# Designing a minibinder for a single-stranded DNA-binding protein

A leucine on a strand near the target's C-terminus marks this site, where a strand and a helix of the binder meet. The target is single-stranded DNA-binding protein from Undibacterium, and the binder is a 94-residue minibinder. All structures and binding effects here come from computed models of the complex, and none is measured.

Target sequence: MIDGIVAGRMYGVAETRSGQSGSVYVTCKLKVATDEGDTIMCNVITFQQSVRSALMALGDGESVCLSGALTPKVWTDKQGNTRPAIDLIAHAILNVQRGQ

Starting binder: GLVEYTVNLPISVPVGGKTREHVFNFPVEIEQEGEELTDKEEIKLLEKILKRLQQEADKIRAKAGEDPEYARKLLAKLGPFIAWTKRRIRRLRQ

A model of the two together, with the target as the first chain:
């Protein structure tokens, strides 16, 4: 198991979903910048109510820091190139929002 | 001028078949000139966040005897964010 922190920006907004057992979960996508300047997509799923609520309050482009279980993924783009991605089951969130 | 940021860190801790929730929620103020944070302004913000999170960890350790399993699990979830904040500050200073 890989536990880690992913910090990035919301790509679109979070969506509430239902699982087979009737459990409620939230999905979202993050854009994550690497040190080389490249961007990796992170596919987030969370079942924790507090993390779900916090993600649903974020708009497109807002910064977020998530902790959870990481799964490295690969996918093939339309040109046939192998691209990296990260799947994250988020268990905790650090949110820093500017006030009025 | 002074800009206020709200820090929110809700943590769910599974203990003995139940889930306890601990929410860290606090304001931090910094001097900021524009709409976007400069690296120097971000460092100041993160330093204040770090100090507050370390104080929260100290409070948890001081009360750990009341519920040691809860304190251990809560600190285990808080610690990675403290470590990440420190690392982010170091990177911004480079």
């Amino acid at each position: 198991m890989i536990d880690g922190i992913v910090a990035g920006r919301m790509y679109g907004v979070a969506e509430t979903r239902s699982g087979q057992s009737g459990s409620v979960y939230v999905t979202c996508k993050l854009k994550v910048a690497t040190d080389e300047g490249d961007t990796i997509m992170c596919n987030v799923i969370t079942f924790q109510q507090s993390v779900r609520s916090a993600l649903m309050a974020l708009g497109d482009g807002e910064s977020v820091c998530l902790s959870g279980a990481l799964t490295p993924k690969v996918w093939t783009d339309k040109q046939g190139n192998t691209r990296p991605a990260i799947d994250l089951i988020a268990h905790a969130i650090l949110n820093v929002q500017r006030g009025q | 001028g002074l800009v206020e940021y709200t820090v929110n860190l809700p943590i769910s801790v599974p203990v003995g078949g139940k889930t306890r929730e601990h929410v860290f929620n606090f304001p931090v103020e910094i001097e900021q000139e524009g709409e976007e944070l400069t690296d120097k302004e971000e460092i100041k913000l993160l330093e204040k966040i770090l100090k507050r999170l370390q104080q929260e960890a100290d409070k948890i350790r001081a009360k750990a005897g009341e519920d040691p399993e809860y304190a251990r699990k809560l600190l285990a979830k808080l610690g990675p964010f403290i470590a990440w904040t420190k690392r982010r500050i170091r990177r911004l200073r480079q």

The binder's first strand pairs with the target strand carrying that leucine, L94. Its second helix lays P80, F81 and W84 across a largely nonpolar patch that includes target I5 and C65. Each candidate is made from, and compared with, the best design so far, called the reference.

## The first strand and the second helix

Is the E4→Y + L9→S candidate predicted to bind worse than the starting design? Yes, far worse, and it is discarded. In the reference, binder E4 forms a backbone hydrogen bond with target G99, and binder L9 rests against target L94. The candidate cannot be placed reliably on the target, so its contacts are unknown. Putting a small polar serine against a leucine is a plausible cause, though the tyrosine could share the blame.

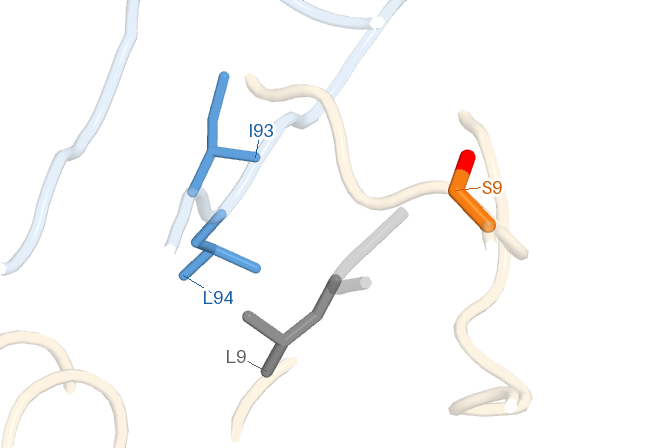
L9→S overlaid on the reference pose near target I93 and L94, with the old side chain gray, the new one orange and target residues blue. Here and below, any dashes link polar atoms that lie close in one sampled model; a bond that most other predictions lack is treated as absent in the text.

What happens to predicted binding with K77→Y + F81→D? It gets much weaker, and the reference stays. Binder K77 only grazes target H91, but binder F81 nestles among target I5, C65, S67, A92, I93 and L94. With both mutations, no trustworthy arrangement of the complex emerges. Burying a charged aspartate in place of an aromatic ring is probably costly, although this pair does not isolate that effect.

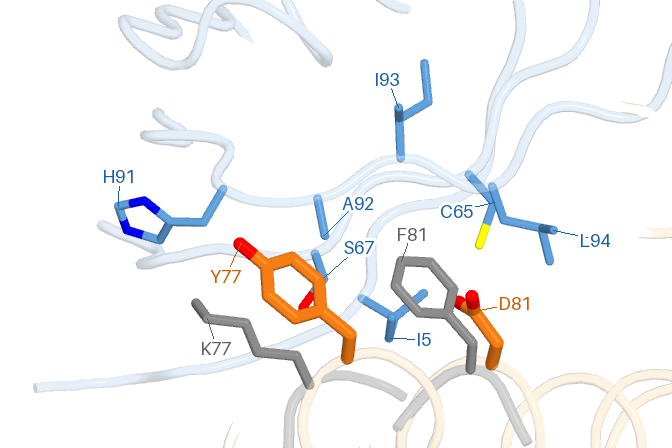
K77→Y + F81→D overlaid on the reference pose, with target I5, C65, S67 and H91 to L94.

Does W84→H show enhanced predicted affinity over the reference? Yes, and it becomes the new reference. On the binder's second helix, tryptophan covers target I5, A7 and C65, while histidine keeps I5 and C65 and gives up A7. A smaller, more polar ring may sit more comfortably here, but the contacts alone do not explain the gain.

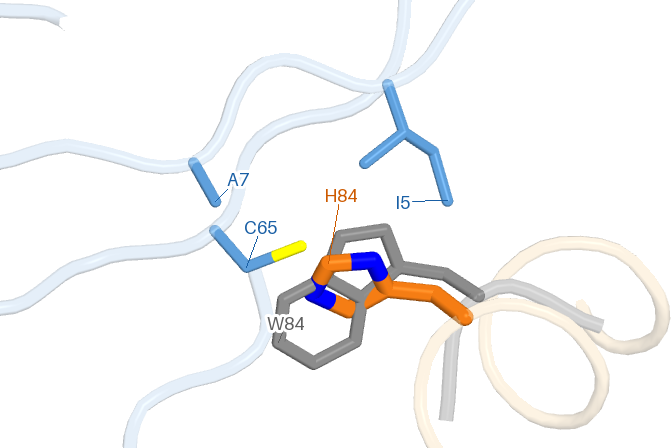
W84→H beside target I5, A7 and C65.

## Along the binder's strands

How does T19→I rate as a change to modelled binding? Neutral, most likely, so threonine stays. Either side chain, on the binder's second strand, leans against target Q48. Both are branched near the backbone, and the threonine hydroxyl seems to add little to that contact.

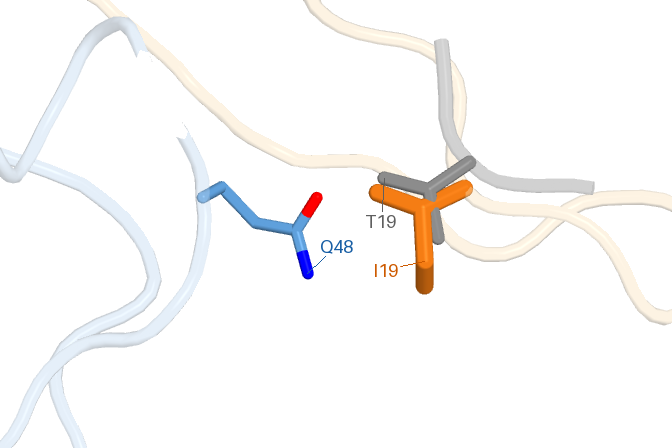
T19→I next to target Q48.

Is T6→N expected to bind worse than the reference? No, they are comparable, and the reference is unchanged. This position on the binder's first strand hydrogen-bonds to target Q97, backbone to backbone. Asparagine offers the same main-chain atoms, which probably explains the tie.

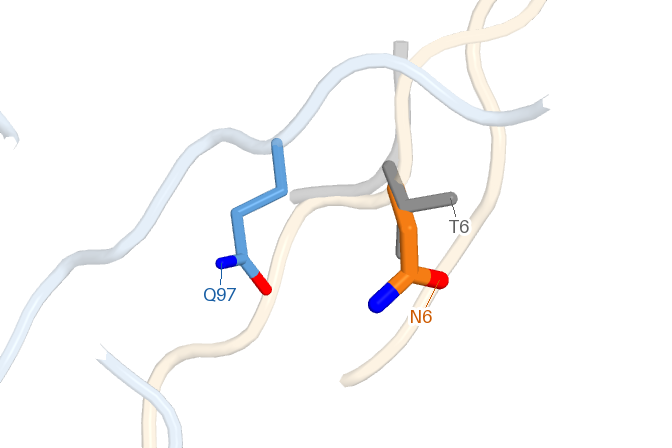
T6→N next to target Q97.

What happens to computed binding if we go with V7→L? It is roughly unchanged, and valine remains. Binder V7 touches target V96, and the longer leucine reaches target L94 as well. Meanwhile, binder P80 loses touch with target I5, so a small gain and a small loss may cancel.

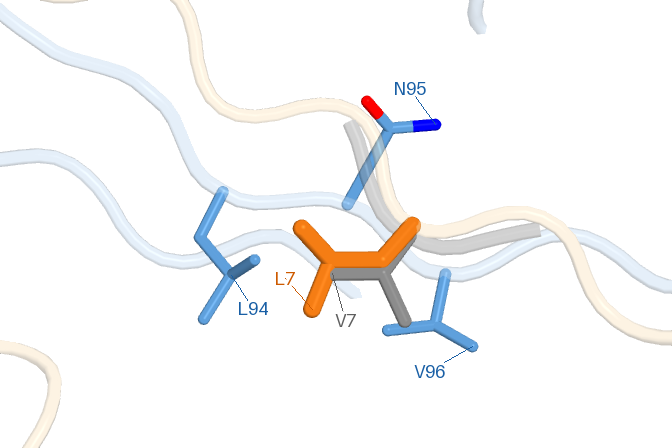
V7→L alongside target L94, N95 and V96.

Does P10→A have higher predicted affinity than the reference? Yes, and the mutation is carried forward. On the binder's first strand, proline lies against target S50 and I93 and makes a backbone hydrogen bond with I93. Alanine keeps that bond and the S50 contact but no longer presses on I93. Elsewhere, binder K77 now meets target H91 and hydrogen-bonds to it. Proline's ring restricts the backbone and often suits strands poorly, so removing it may let the binder settle better.

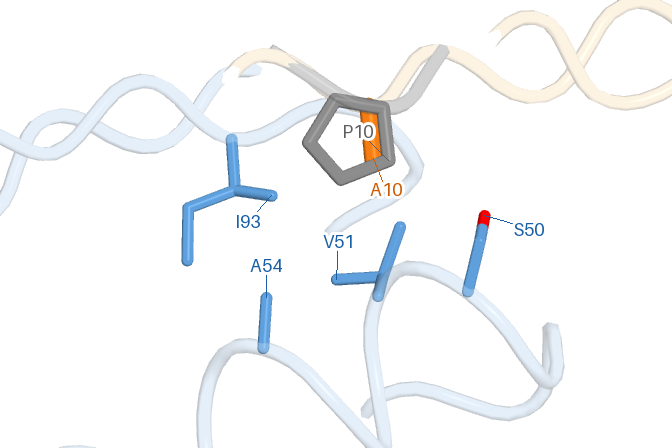
P10→A among target S50, V51, A54 and I93.

How should S12→K be rated for predicted binding? Harmful, most likely, and it is dropped. Like serine, lysine at this first-strand position touches target Q48 and pairs with the backbone of target H91, but it also lies against H91. Binder K77 loses its hold on that histidine, and binder T19 parts from target Q48. The long, positive side chain may displace its neighbours, at a cost that a new hydrogen bond from binder E21 to the backbone of target Q49 does not repay.

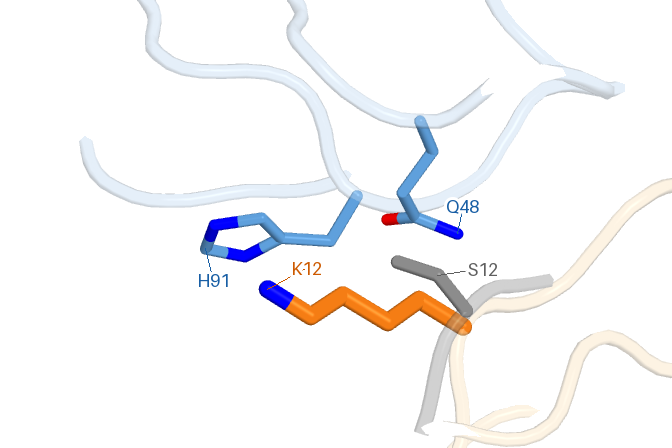
S12→K with target Q48 and H91.

## The target's nonpolar face

Is L9→V + P80→G worse than the reference in modelled binding? No, it is better, and both mutations join the reference. Valine preserves the binder's contact with target L94, while glycine in the second helix nearly abandons proline's contact with target I5. Binder N8 gains a hydrogen bond to target Q97, and binder L53 reaches target L94. Binder K77 trades target H91 for a salt bridge with target D3, and binder F81 leaves target I5. Valine's liking for strands or the removal of a helical proline could drive this resettling, so neither mutation can take the credit alone.

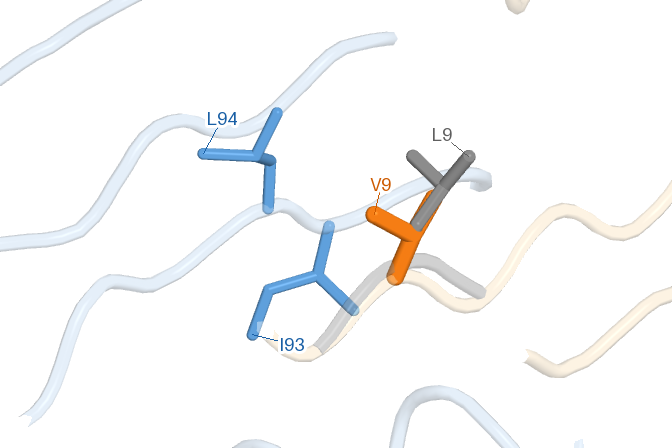
L9→V beside target I93 and L94.

What does E21→G + F81→Q do to predicted binding? It weakens it, so neither mutation is kept. Binder E21 hydrogen-bonds to the side chain and backbone of target S50, whereas glycine makes no lasting contact. Binder F81 spans target C65, S67, A92, I93 and L94, of which glutamine retains only L94. Binder S12 swaps a hydrogen bond to the backbone of target H91 for one to target S50, and binder K77 loses one to target S67. A flexible amide probably fills the ring's place poorly, but the missing glutamate may matter too.

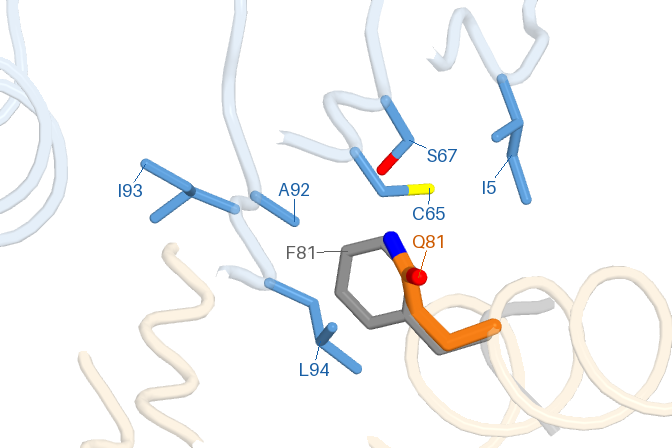
F81→Q among target I5, C65, S67, A92, I93 and L94.

Does I49→M raise expected affinity above the reference? No, it is comparable, and isoleucine stays. From the binder's first helix, isoleucine meets target V96, while methionine meets target L94 instead. This looks like an even exchange of hydrophobic contacts.

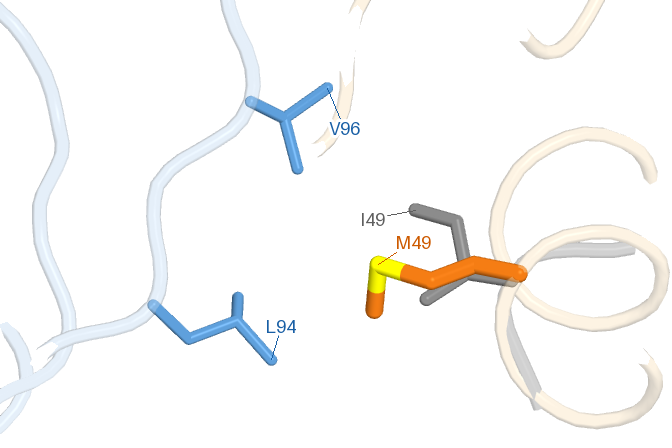
I49→M near target L94 and V96.

## The target's terminal strand and the surface beside it

How does T6→D rate for computed binding? Neutral, most likely, and it is not adopted. The backbone bond to target Q97 survives, although binder N8 loses its own hydrogen bond to that residue. The strand pairing appears to tolerate a negative charge here.

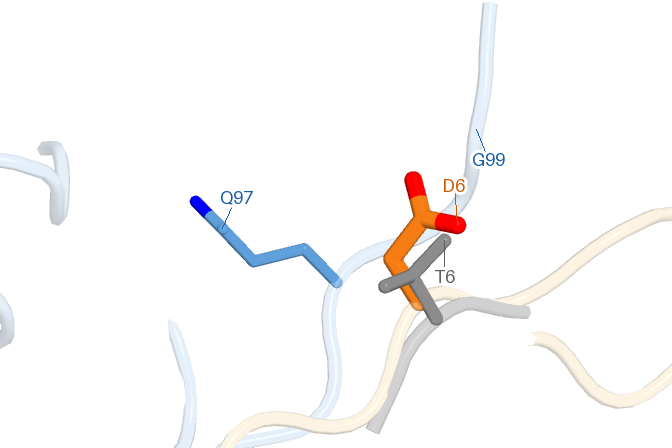
T6→D with target Q97 and G99.

Is G80→M predicted to bind less well than the reference? No, they are about level, and glycine remains. Binder G80 hardly reaches target I5, while methionine lies across target G4 and I5, and binder F81 regains its contact with I5. The extra packing brings no evident benefit, perhaps because holding a flexible side chain still has its own cost.

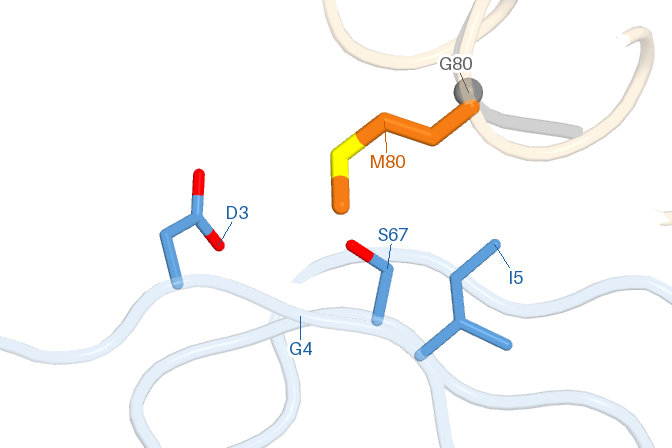
G80→M near target D3, G4, I5 and S67.

What happens to modelled binding with T6→R? Very little, and the reference stands. Arginine keeps the backbone bond to target Q97, while binder N8 loses its side-chain hydrogen bonds to target N95 and Q97. With neutral, negative and positive replacements all faring alike, binder position 6 seems to contribute mainly through its backbone.

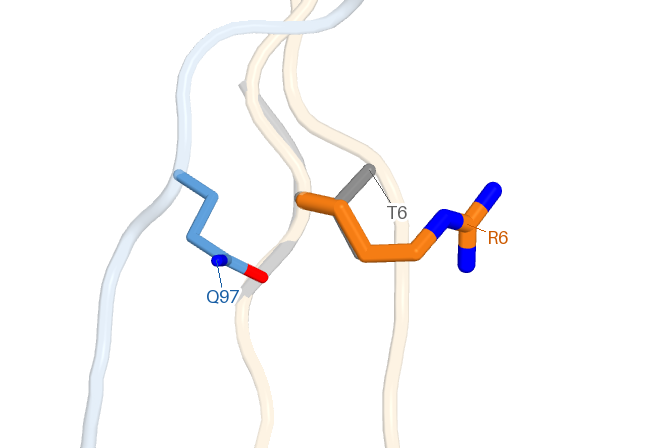
T6→R next to target Q97.

Does E35→Q improve on the reference's predicted affinity? No, the two are similar, so glutamate stays. This binder loop residue keeps its backbone-mediated hydrogen bond with target R98 either way. Its negative charge therefore seems dispensable, despite the nearby arginine.

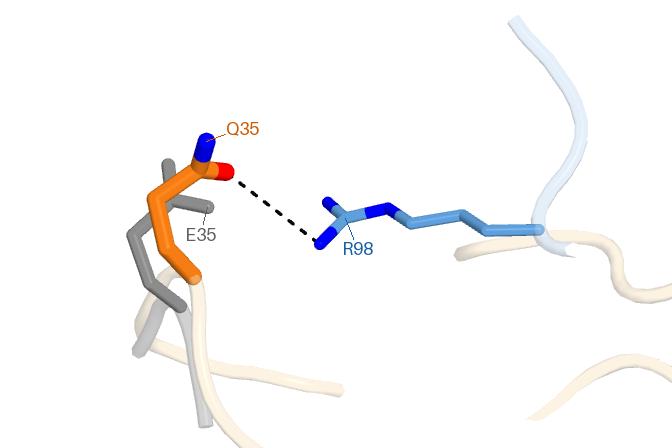
E35→Q beside target R98.

How does A10→L + F81→S rate for expected binding? Very harmful, most likely, and the pair is rejected. Leucine keeps alanine's contact with target S50 and its backbone bond to target I93. Serine, however, gives up the ring's broad footprint and only brushes target I5 and L94. Binder S12 and T19 also come away from target Q48, and binder E21 loses its bond to the backbone of target S50. The missing ring is the likelier cause, though the bulkier leucine may disturb the strands as well.

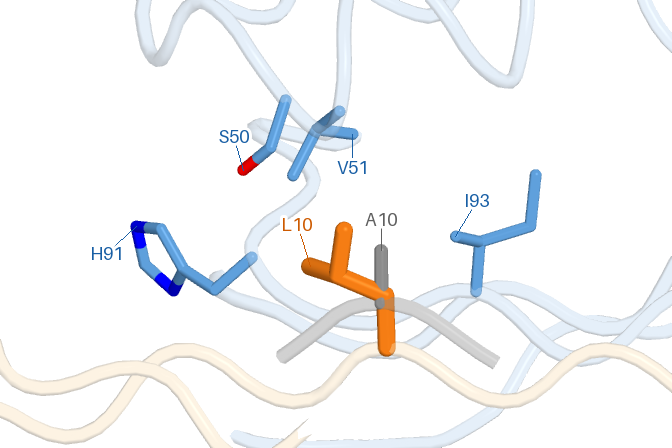
A10→L among target S50, V51, H91 and I93.

Is S12→A a weaker binder than the reference in the predictions? No, they are comparable, and serine is retained. Alanine still touches target Q48 and pairs with the backbone of target H91, losing only the hydroxyl's bond to that backbone. Given the setback with lysine, small size seems to matter more here than the hydroxyl.

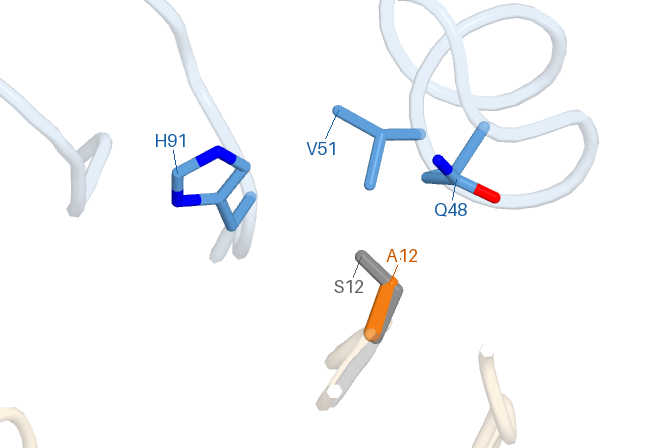
S12→A with target Q48, V51 and H91.

## The whole interface

The best design overall carries L9→V + P10→A + P80→G + W84→H. It is predicted to bind far better than the starting design, and its interface is modelled with confidence.

Final binder: GLVEYTVNVAISVPVGGKTREHVFNFPVEIEQEGEELTDKEEIKLLEKILKRLQQEADKIRAKAGEDPEYARKLLAKLGGFIAHTKRRIRRLRQ

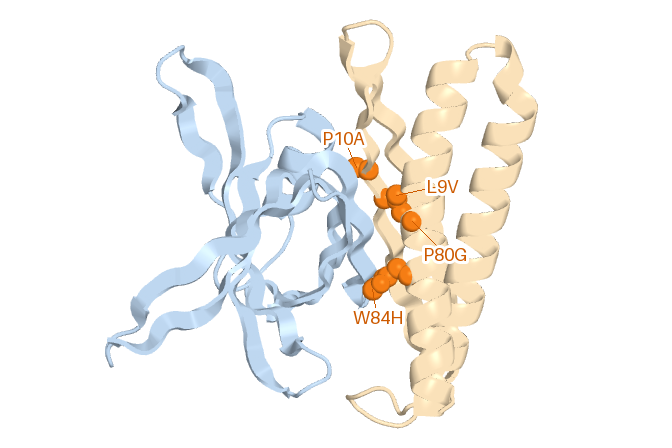
The final complex, with the target pale blue, the binder pale orange and side chains that differ from the start as orange spheres.

What does this target want from a binder? The predictions favor a strand whose backbone, at binder positions 4, 6, 8, 10 and 12, pairs with the target from G99 back to H91. Between those positions, hydrophobic binder Y5, V7, V9 and I11 cover target V96, L94 and A92, supported by binder I49 and L53. Alanine is favored over proline at binder position 10, and serine or alanine over lysine at 12.

On the binder's second helix, the predictions favor keeping aromatic F81 against target C65, S67 and A92 to L94, with histidine rather than tryptophan at 84. Binder G80 arrives together with V9, and methionine serves about as well at 80. Around this core, binder E21 hydrogen-bonds to target S50, while binder K77 and R91 form salt bridges with target D3 and D35, respectively.

The mutations tried at binder positions 6, 7, 19, 35 and 49 make little predicted difference. The main changes to avoid appear to be polar replacements at binder positions 9 and 81: every candidate carrying one is predicted to bind more weakly, although each also carries a second mutation.